The binder covers a patch of a VOC family protein from Halobacteria where a proline-rich loop runs beside strands bearing both acidic and hydrophobic side chains. It is an 80-residue minibinder that meets this surface with two helices.

Target sequence: MNVNWVDHLNLRIPEDGVDEFVALYRDALGFDTEHLDEYRAGETGFFYLRLTDESVFHVSPTDSFTPPDGDAFNHVALFVDEPRSTVRERLQESDAEIVEDVDSRLGATGRYPSVYFEDPFGYLVELKSSE

Starting binder: GREEELRSLLAARVELTAELAVADVEYKAAKAARDDFIASGDNDPDKLAEYKAGVAETLKVYRTVFLELRRVLFKLKDFQ

A model of the two together, with the target as the first chain:
Amino acid sequence: MNVNWVDHLNLRIPEDGVDEFVALYRDALGFDTEHLDEYRAGETGFFYLRLTDESVFHVSPTDSFTPPDGDAFNHVALFVDEPRSTVRERLQESDAEIVEDVDSRLGATGRYPSVYFEDPFGYLVELKSSE
Amino acid sequence: GREEELRSLLAARVELTAELAVADVEYKAAKAARDDFIASGDNDPDKLAEYKAGVAETLKVYRTVFLELRRVLFKLKDFQ
């Protein structure tokens, strides 16, 4: 079996957390949301955070949200097209908490700078940059 | 200095762990109260809104304490 790409990860958030999610990921970090209007109209049970042409997060609001404890699934790492300094500035101007900021971290394609942040829901995200 | 910072973080971990346990009980109780109200067949929209607000408020407290504890735990890794 050969994997072509990671199609999606499904993230739960509180039902009243959609605006918080959008404020961080779309407005502060510059990701694109998709199907948000359909979700708000009640047509779907989730919306997308677009990562690539082939990959998304499914963002699935729930009325029984519990923050991730990190004991099994710890974090996701995203390789981004902005330098570490720009990533740091965006996060510093947001509600995210920078929890680690390192010059070199091993990833799938080598060692690169990384900024780790905790989002308002308790998800830990690593943003890798080429510089 | 460094020893004082470590001691402060360890004390915060103990306190926040206890606070999280209380917040967890309160959040679970609020969810149970909402679910019990829905299951009772009572359709009073004002009462339902009050139960939903209780769930939202207890979750907000739980998330706050949870994130504070995670930040302390992450800082403690610098001493391990």

Every structure and outcome here is a computed prediction, and none has been tested by experiment. Each step mutates the best design so far and is compared with it.

## Step 1: F66L and L67V

On the binder's second helix, F66 rests on the target's P67, P68 and D69, and L67 on its E118 and P120. Is the variant with F66L and L67V predicted to be an improvement?

Yes, a large one, and both mutations are kept. The pose shifts: L66 lies against the target's E118 and G122, while V67 touches E97, V99 and E118, with a backbone hydrogen bond to E118. The first helix gains contacts with the target's loop, while contacts with its P14 and E20 disappear. Smaller side chains may let the binder settle closer, though neither mutation can be credited alone.

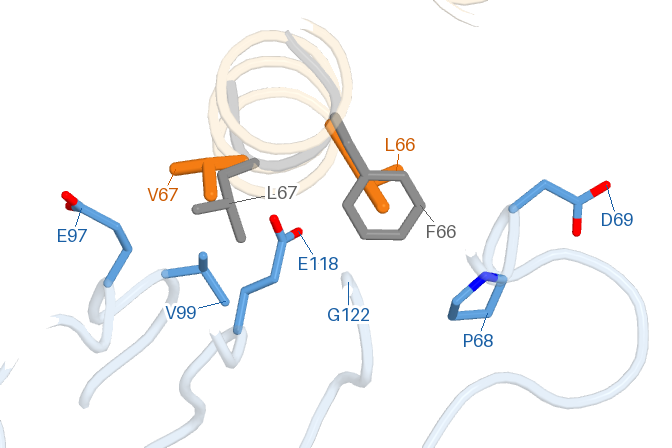
F66L and L67V near the target's P68, E97, E118 and G122, with the old binder laid onto the new pose: old side chains gray, new ones orange, target residues blue. Here and below, any dashes link polar atoms that lie close in one sampled model; only those that persist from model to model count as bonds in the text.

## Step 2: F74R

Farther along the second helix, F74 packs against the target's V99, E100 and Y116. Does F74R give a stronger predicted binder, a weaker one, or no change?

A much weaker one, with no reliable placement on the target. Arginine might seem to suit E100, but it probably cannot replace a flat, nonpolar ring over V99 and Y116.

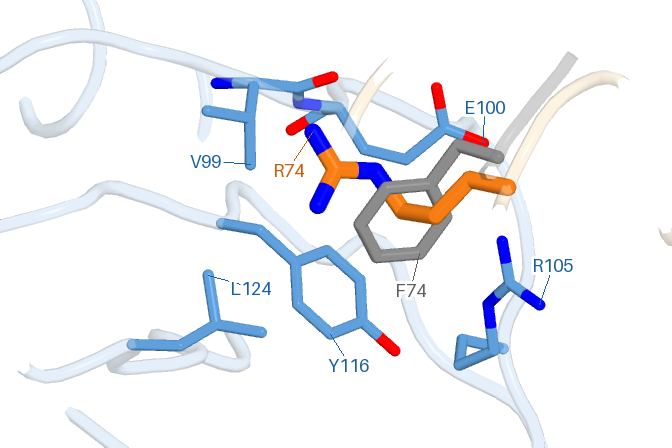
F74R laid onto the earlier design's pose, near the target's V99, E100 and Y116.

## Step 3: R63P and L66V

The binder's R63 lies against the target's E118, D119 and P120, and L66 against its E118 and G122. Are R63P and L66V together predicted to strengthen or weaken binding?

They are predicted to weaken it greatly, leaving the pose uncertain. Proline disrupts helices and removes a positive charge beside acidic residues, so it is the likelier culprit, but the shorter valine could also contribute.

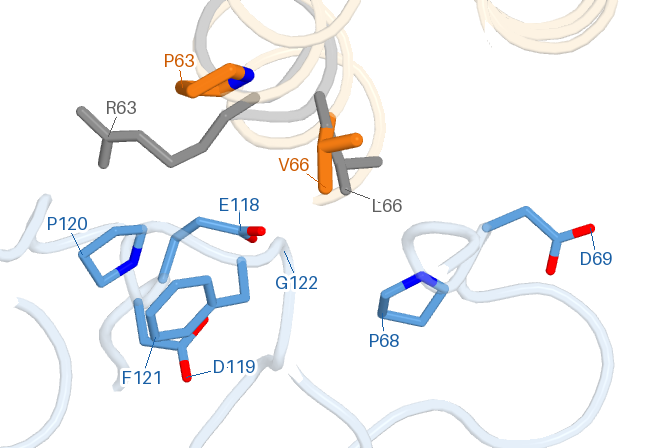
R63P and L66V near the target's E118, D119, P120 and G122.

## Step 4: F74L

F74L puts an aliphatic side chain where the binder's ring meets the target's V99, E100 and Y116. Does predicted binding rise?

No, it falls sharply, and no dependable pose emerges. Hydrophobicity alone seems insufficient here, and the ring's size and flat face probably matter.

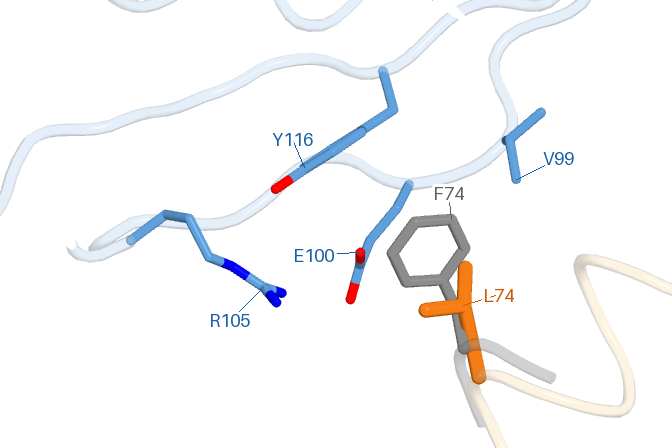
F74L beside the target's V99, E100 and Y116.

## Step 5: K31Q

On the first helix, K31 hydrogen-bonds to the target's T66 and the backbone of its F65. If only predicted improvements are worth keeping, does K31Q qualify?

It does: predicted binding goes up, and Q31 is carried forward. Glutamine keeps the bond to F65 but loses the one to T66, and the binder's R63 stops packing on the target's E118. These contacts do not explain the gain, though they suggest that position 31 needs no charge.

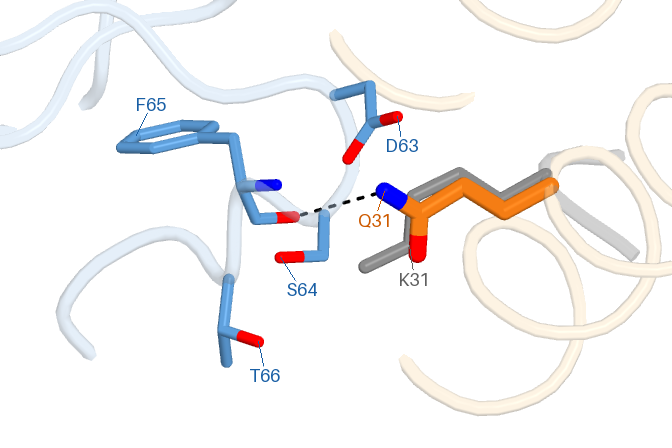
K31Q beside the target's S64, F65 and T66.

## Step 6: R70L

The binder's R70, on the second helix, forms a salt bridge with the target's E118, hydrogen-bonds to the backbone of G122 and leans on L124. Is R70L expected to make the binder stickier?

No, far less sticky, and the binder cannot be placed with confidence. Leucine offers no hydrogen bonds, so it may leave the target's polar groups covered without a partner.

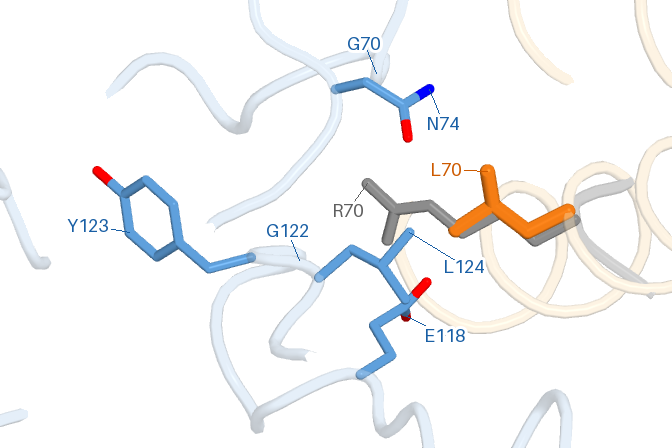
R70L laid onto the earlier design's pose, near the target's E118, G122 and L124.

## Step 7: V25A and K77L

V25, on the first helix, makes no lasting target contact, while K77, near the end of the second, sits close to the target's like-charged R105. Are V25A and K77L predicted to improve on the best design so far?

Yes, and both are kept. A25 also makes no lasting contact, and L77 only grazes R105. Elsewhere, the binder's R63 gains a salt bridge with the target's E97 and a hydrogen bond to the E118 backbone. Relief of charge repulsion is a plausible cause, but an indirect effect of V25A cannot be excluded.

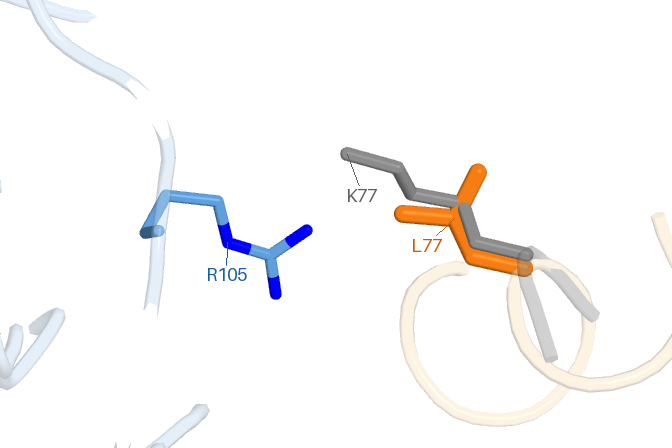
K77L beside the target's R105.

## Step 8: R34H and R71K

On the first helix, R34 hydrogen-bonds to the backbone of the target's D63. On the second, R71 forms a salt bridge with the target's E97, bonds to the I98 backbone and touches V99. With R34H and R71K, is predicted binding stronger, weaker or unchanged?

Weaker. H34 has no consistent contact, K71 retains only V99, and the binder's R63 lets go of the target's D95 and E97. Arginine's reach and multiple hydrogen-bond donors probably matter at one or both positions.

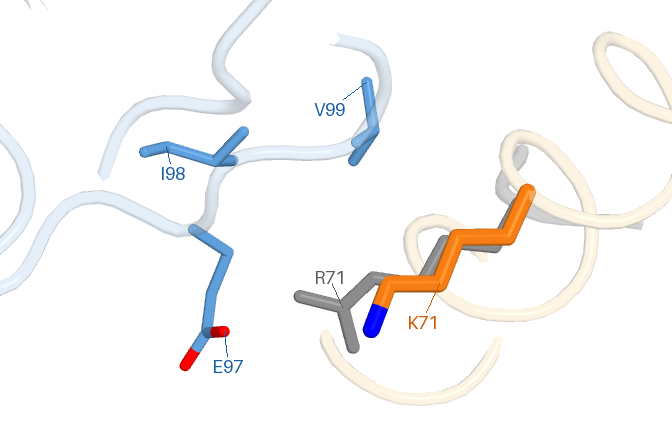
R71K beside the target's E97, I98 and V99.

## Step 9: R70Q and L77M

The binder's R70 now packs on the target's V99 and L124 while bonding to E118 and G122, and L77 skims R105. Are R70Q and L77M predicted to strengthen or weaken binding?

Neither: predicted binding stays about the same, and the pair is not kept. Q70 only brushes its target neighbors, including N74 and E118, and M77 skims R105. The binder's R63 and V67 also lose bonds to E118, while L66 picks up the target's D69. Since leucine fares badly at 70, polarity may matter more there than charge, although L77M could mask a cost.

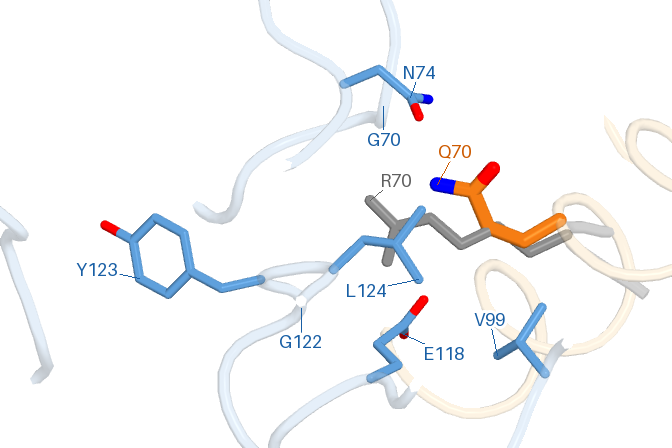
R70Q among the target's N74, V99, E118 and L124.

## Step 10: V67Y and F74R

The binder's V67 sits against the target's E97 and E118, with a backbone hydrogen bond to the latter, and F74 covers V99, E100, Y116 and L124. Does predicted binding rise after V67Y and F74R?

No, it drops steeply, with no trustworthy pose. F74R alone is heavily penalized in step 2, so this says little about whether tyrosine fits at 67.

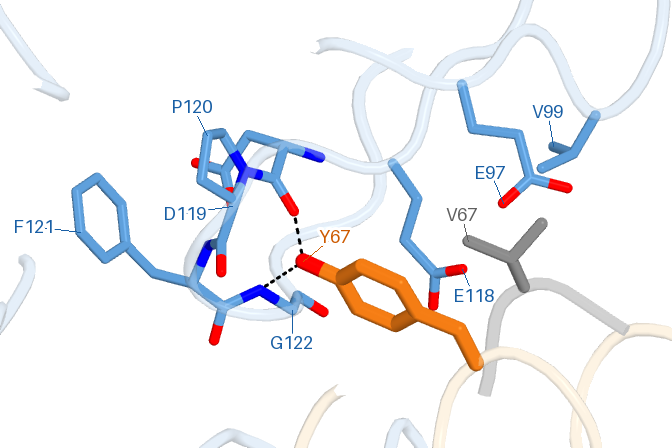
V67Y near the target's E97, V99 and E118.

## Step 11: L77F

The binder's L77 makes only glancing contact with the target's R105. Does L77F earn a place by improving predicted binding?

It does not: predicted binding is flat, so L77 stays. F77 packs on R105, and the binder's D78 forms a salt bridge with that arginine but also approaches the target's like-charged E100. These effects may cancel, or this edge of the interface may contribute little.

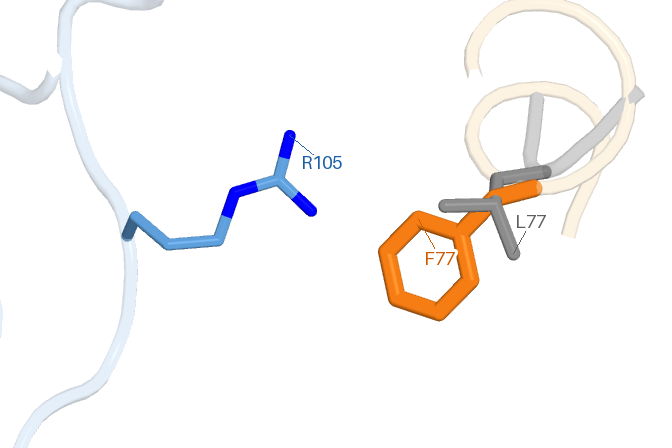
L77F beside the target's R105.

## Step 12: Y62K

On the second helix, Y62 lies on the target's P67 and hydrogen-bonds to the P68 backbone. Is Y62K likely to make the modelled binder stickier?

No, much less so, and its position on the target becomes unclear. Aromatic rings pack well against proline, and a flexible lysine probably cannot supply that face together with a well-placed hydrogen bond.

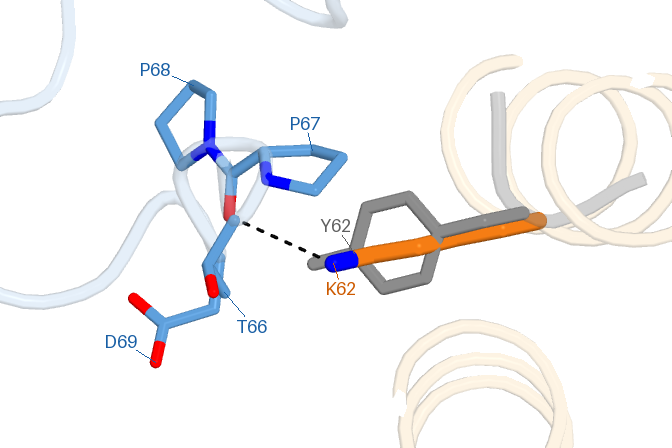
Y62K beside the target's P67, P68 and D69.

## Step 13: Q31L and L66W

The binder's Q31 bonds to the backbone of the target's F65, and L66 fits against its E118 and G122. Is the variant with Q31L and L66W a predicted improvement?

No, it is a large step backward, without a convincing pose. Leucine cannot make the side-chain hydrogen bond, and tryptophan may be too bulky at 66. Either could be responsible.

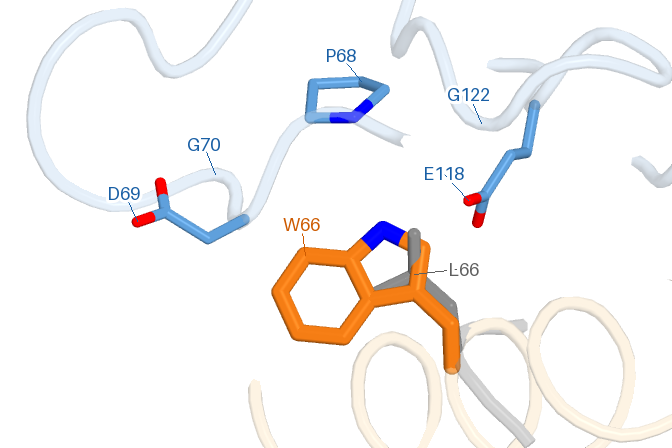
L66W near the target's P68, E118 and G122.

## Step 14: R71V

The binder's R71 reaches the target's E97, I98 and V99 through a salt bridge, a hydrogen bond and packing. Does R71V make predicted binding stronger, weaker or no different?

Far weaker, and the pose is left in doubt. Valine is short, cannot form either polar interaction and is poorly suited to helices. Along with the lost contacts of K71 in step 8, this suggests that arginine itself suits the site.

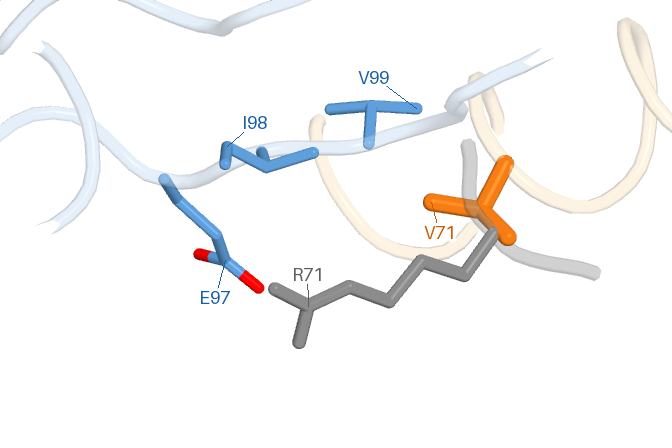
R71V beside the target's E97, I98 and V99.

## Step 15: F74K

F74K places a flexible, charged chain where the binder's ring covers the target's V99, E100, Y116 and L124. Is it predicted to strengthen or weaken binding?

It is predicted to weaken it severely, again without a settled pose. Arginine, leucine and lysine all fare badly here, pointing to a need for the broad aromatic surface.

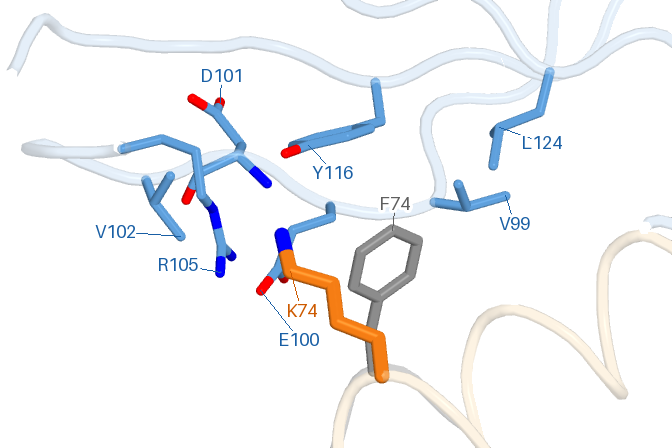
F74K laid onto the earlier design's pose, near the target's V99, E100, Y116 and L124.

## Step 16: Y62A

Y62A trims to a methyl group the binder side chain that packs on the target's P67 and bonds to its P68 backbone. Does predicted binding rise?

No, it falls a long way. A62 makes no persistent contact, and the binder's R63 loses its salt bridge with the target's E97 and its packing on E97 and E118. The tyrosine probably anchors the helix to the loop, helping to position its neighbor.

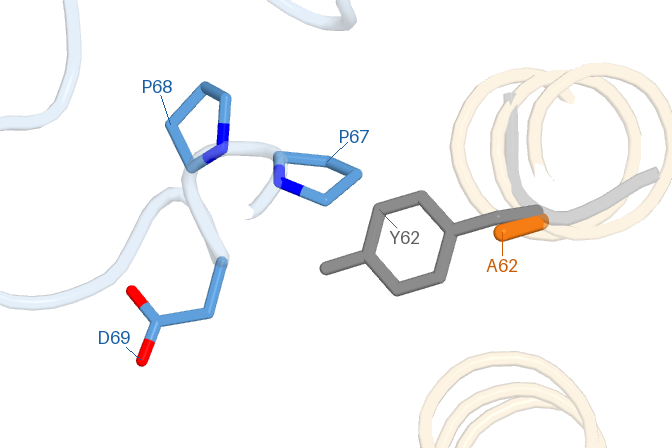
Y62A beside the target's P67, P68 and D69.

## What the target favors

The best design overall comes from step 7 and carries V25A, K31Q, F66L, L67V and K77L. It is predicted to bind far better than the start, with a confidently modelled interface.

Final binder: GREEELRSLLAARVELTAELAVADAEYKAAQAARDDFIASGDNDPDKLAEYKAGVAETLKVYRTVLVELRRVLFKLLDFQ

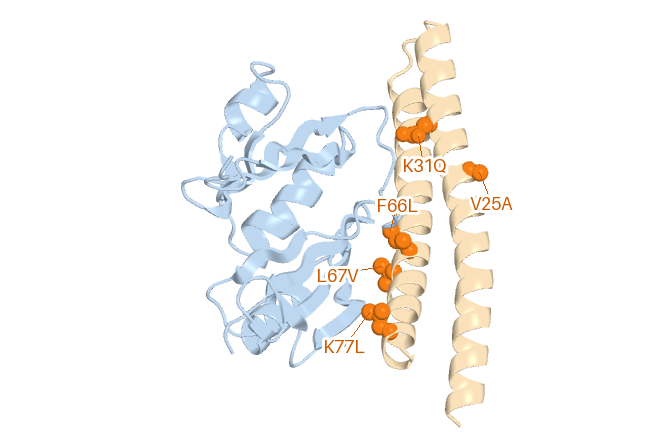
The final complex, with the target pale blue, the binder pale orange and side chains that differ from the start shown as orange spheres.

The predictions favor two aromatic anchors on the binder's second helix: Y62 on the target's P67 and P68, and F74 over its V99, Y116 and L124. Between them, they favor the modestly sized pair L66 and V67 against the target's E118. The binder's R63, R70 and R71 complement the acidic E97 and E118, with arginine preferred at 71 and a polar side chain apparently enough at 70.

On the first helix, Y27, Q31 and R34 hydrogen-bond to the target's backbone at F65 and D63, with glutamine favored over lysine at 31. At binder position 77, facing the target's R105, the uncharged residues tried fare similarly.

The predictions argue most clearly against removing either aromatic ring or putting an aliphatic residue at 70 or 71. Proline at 63, a bulky residue at 66 and a positive charge at 77 also look best avoided, though that evidence comes only from paired mutations.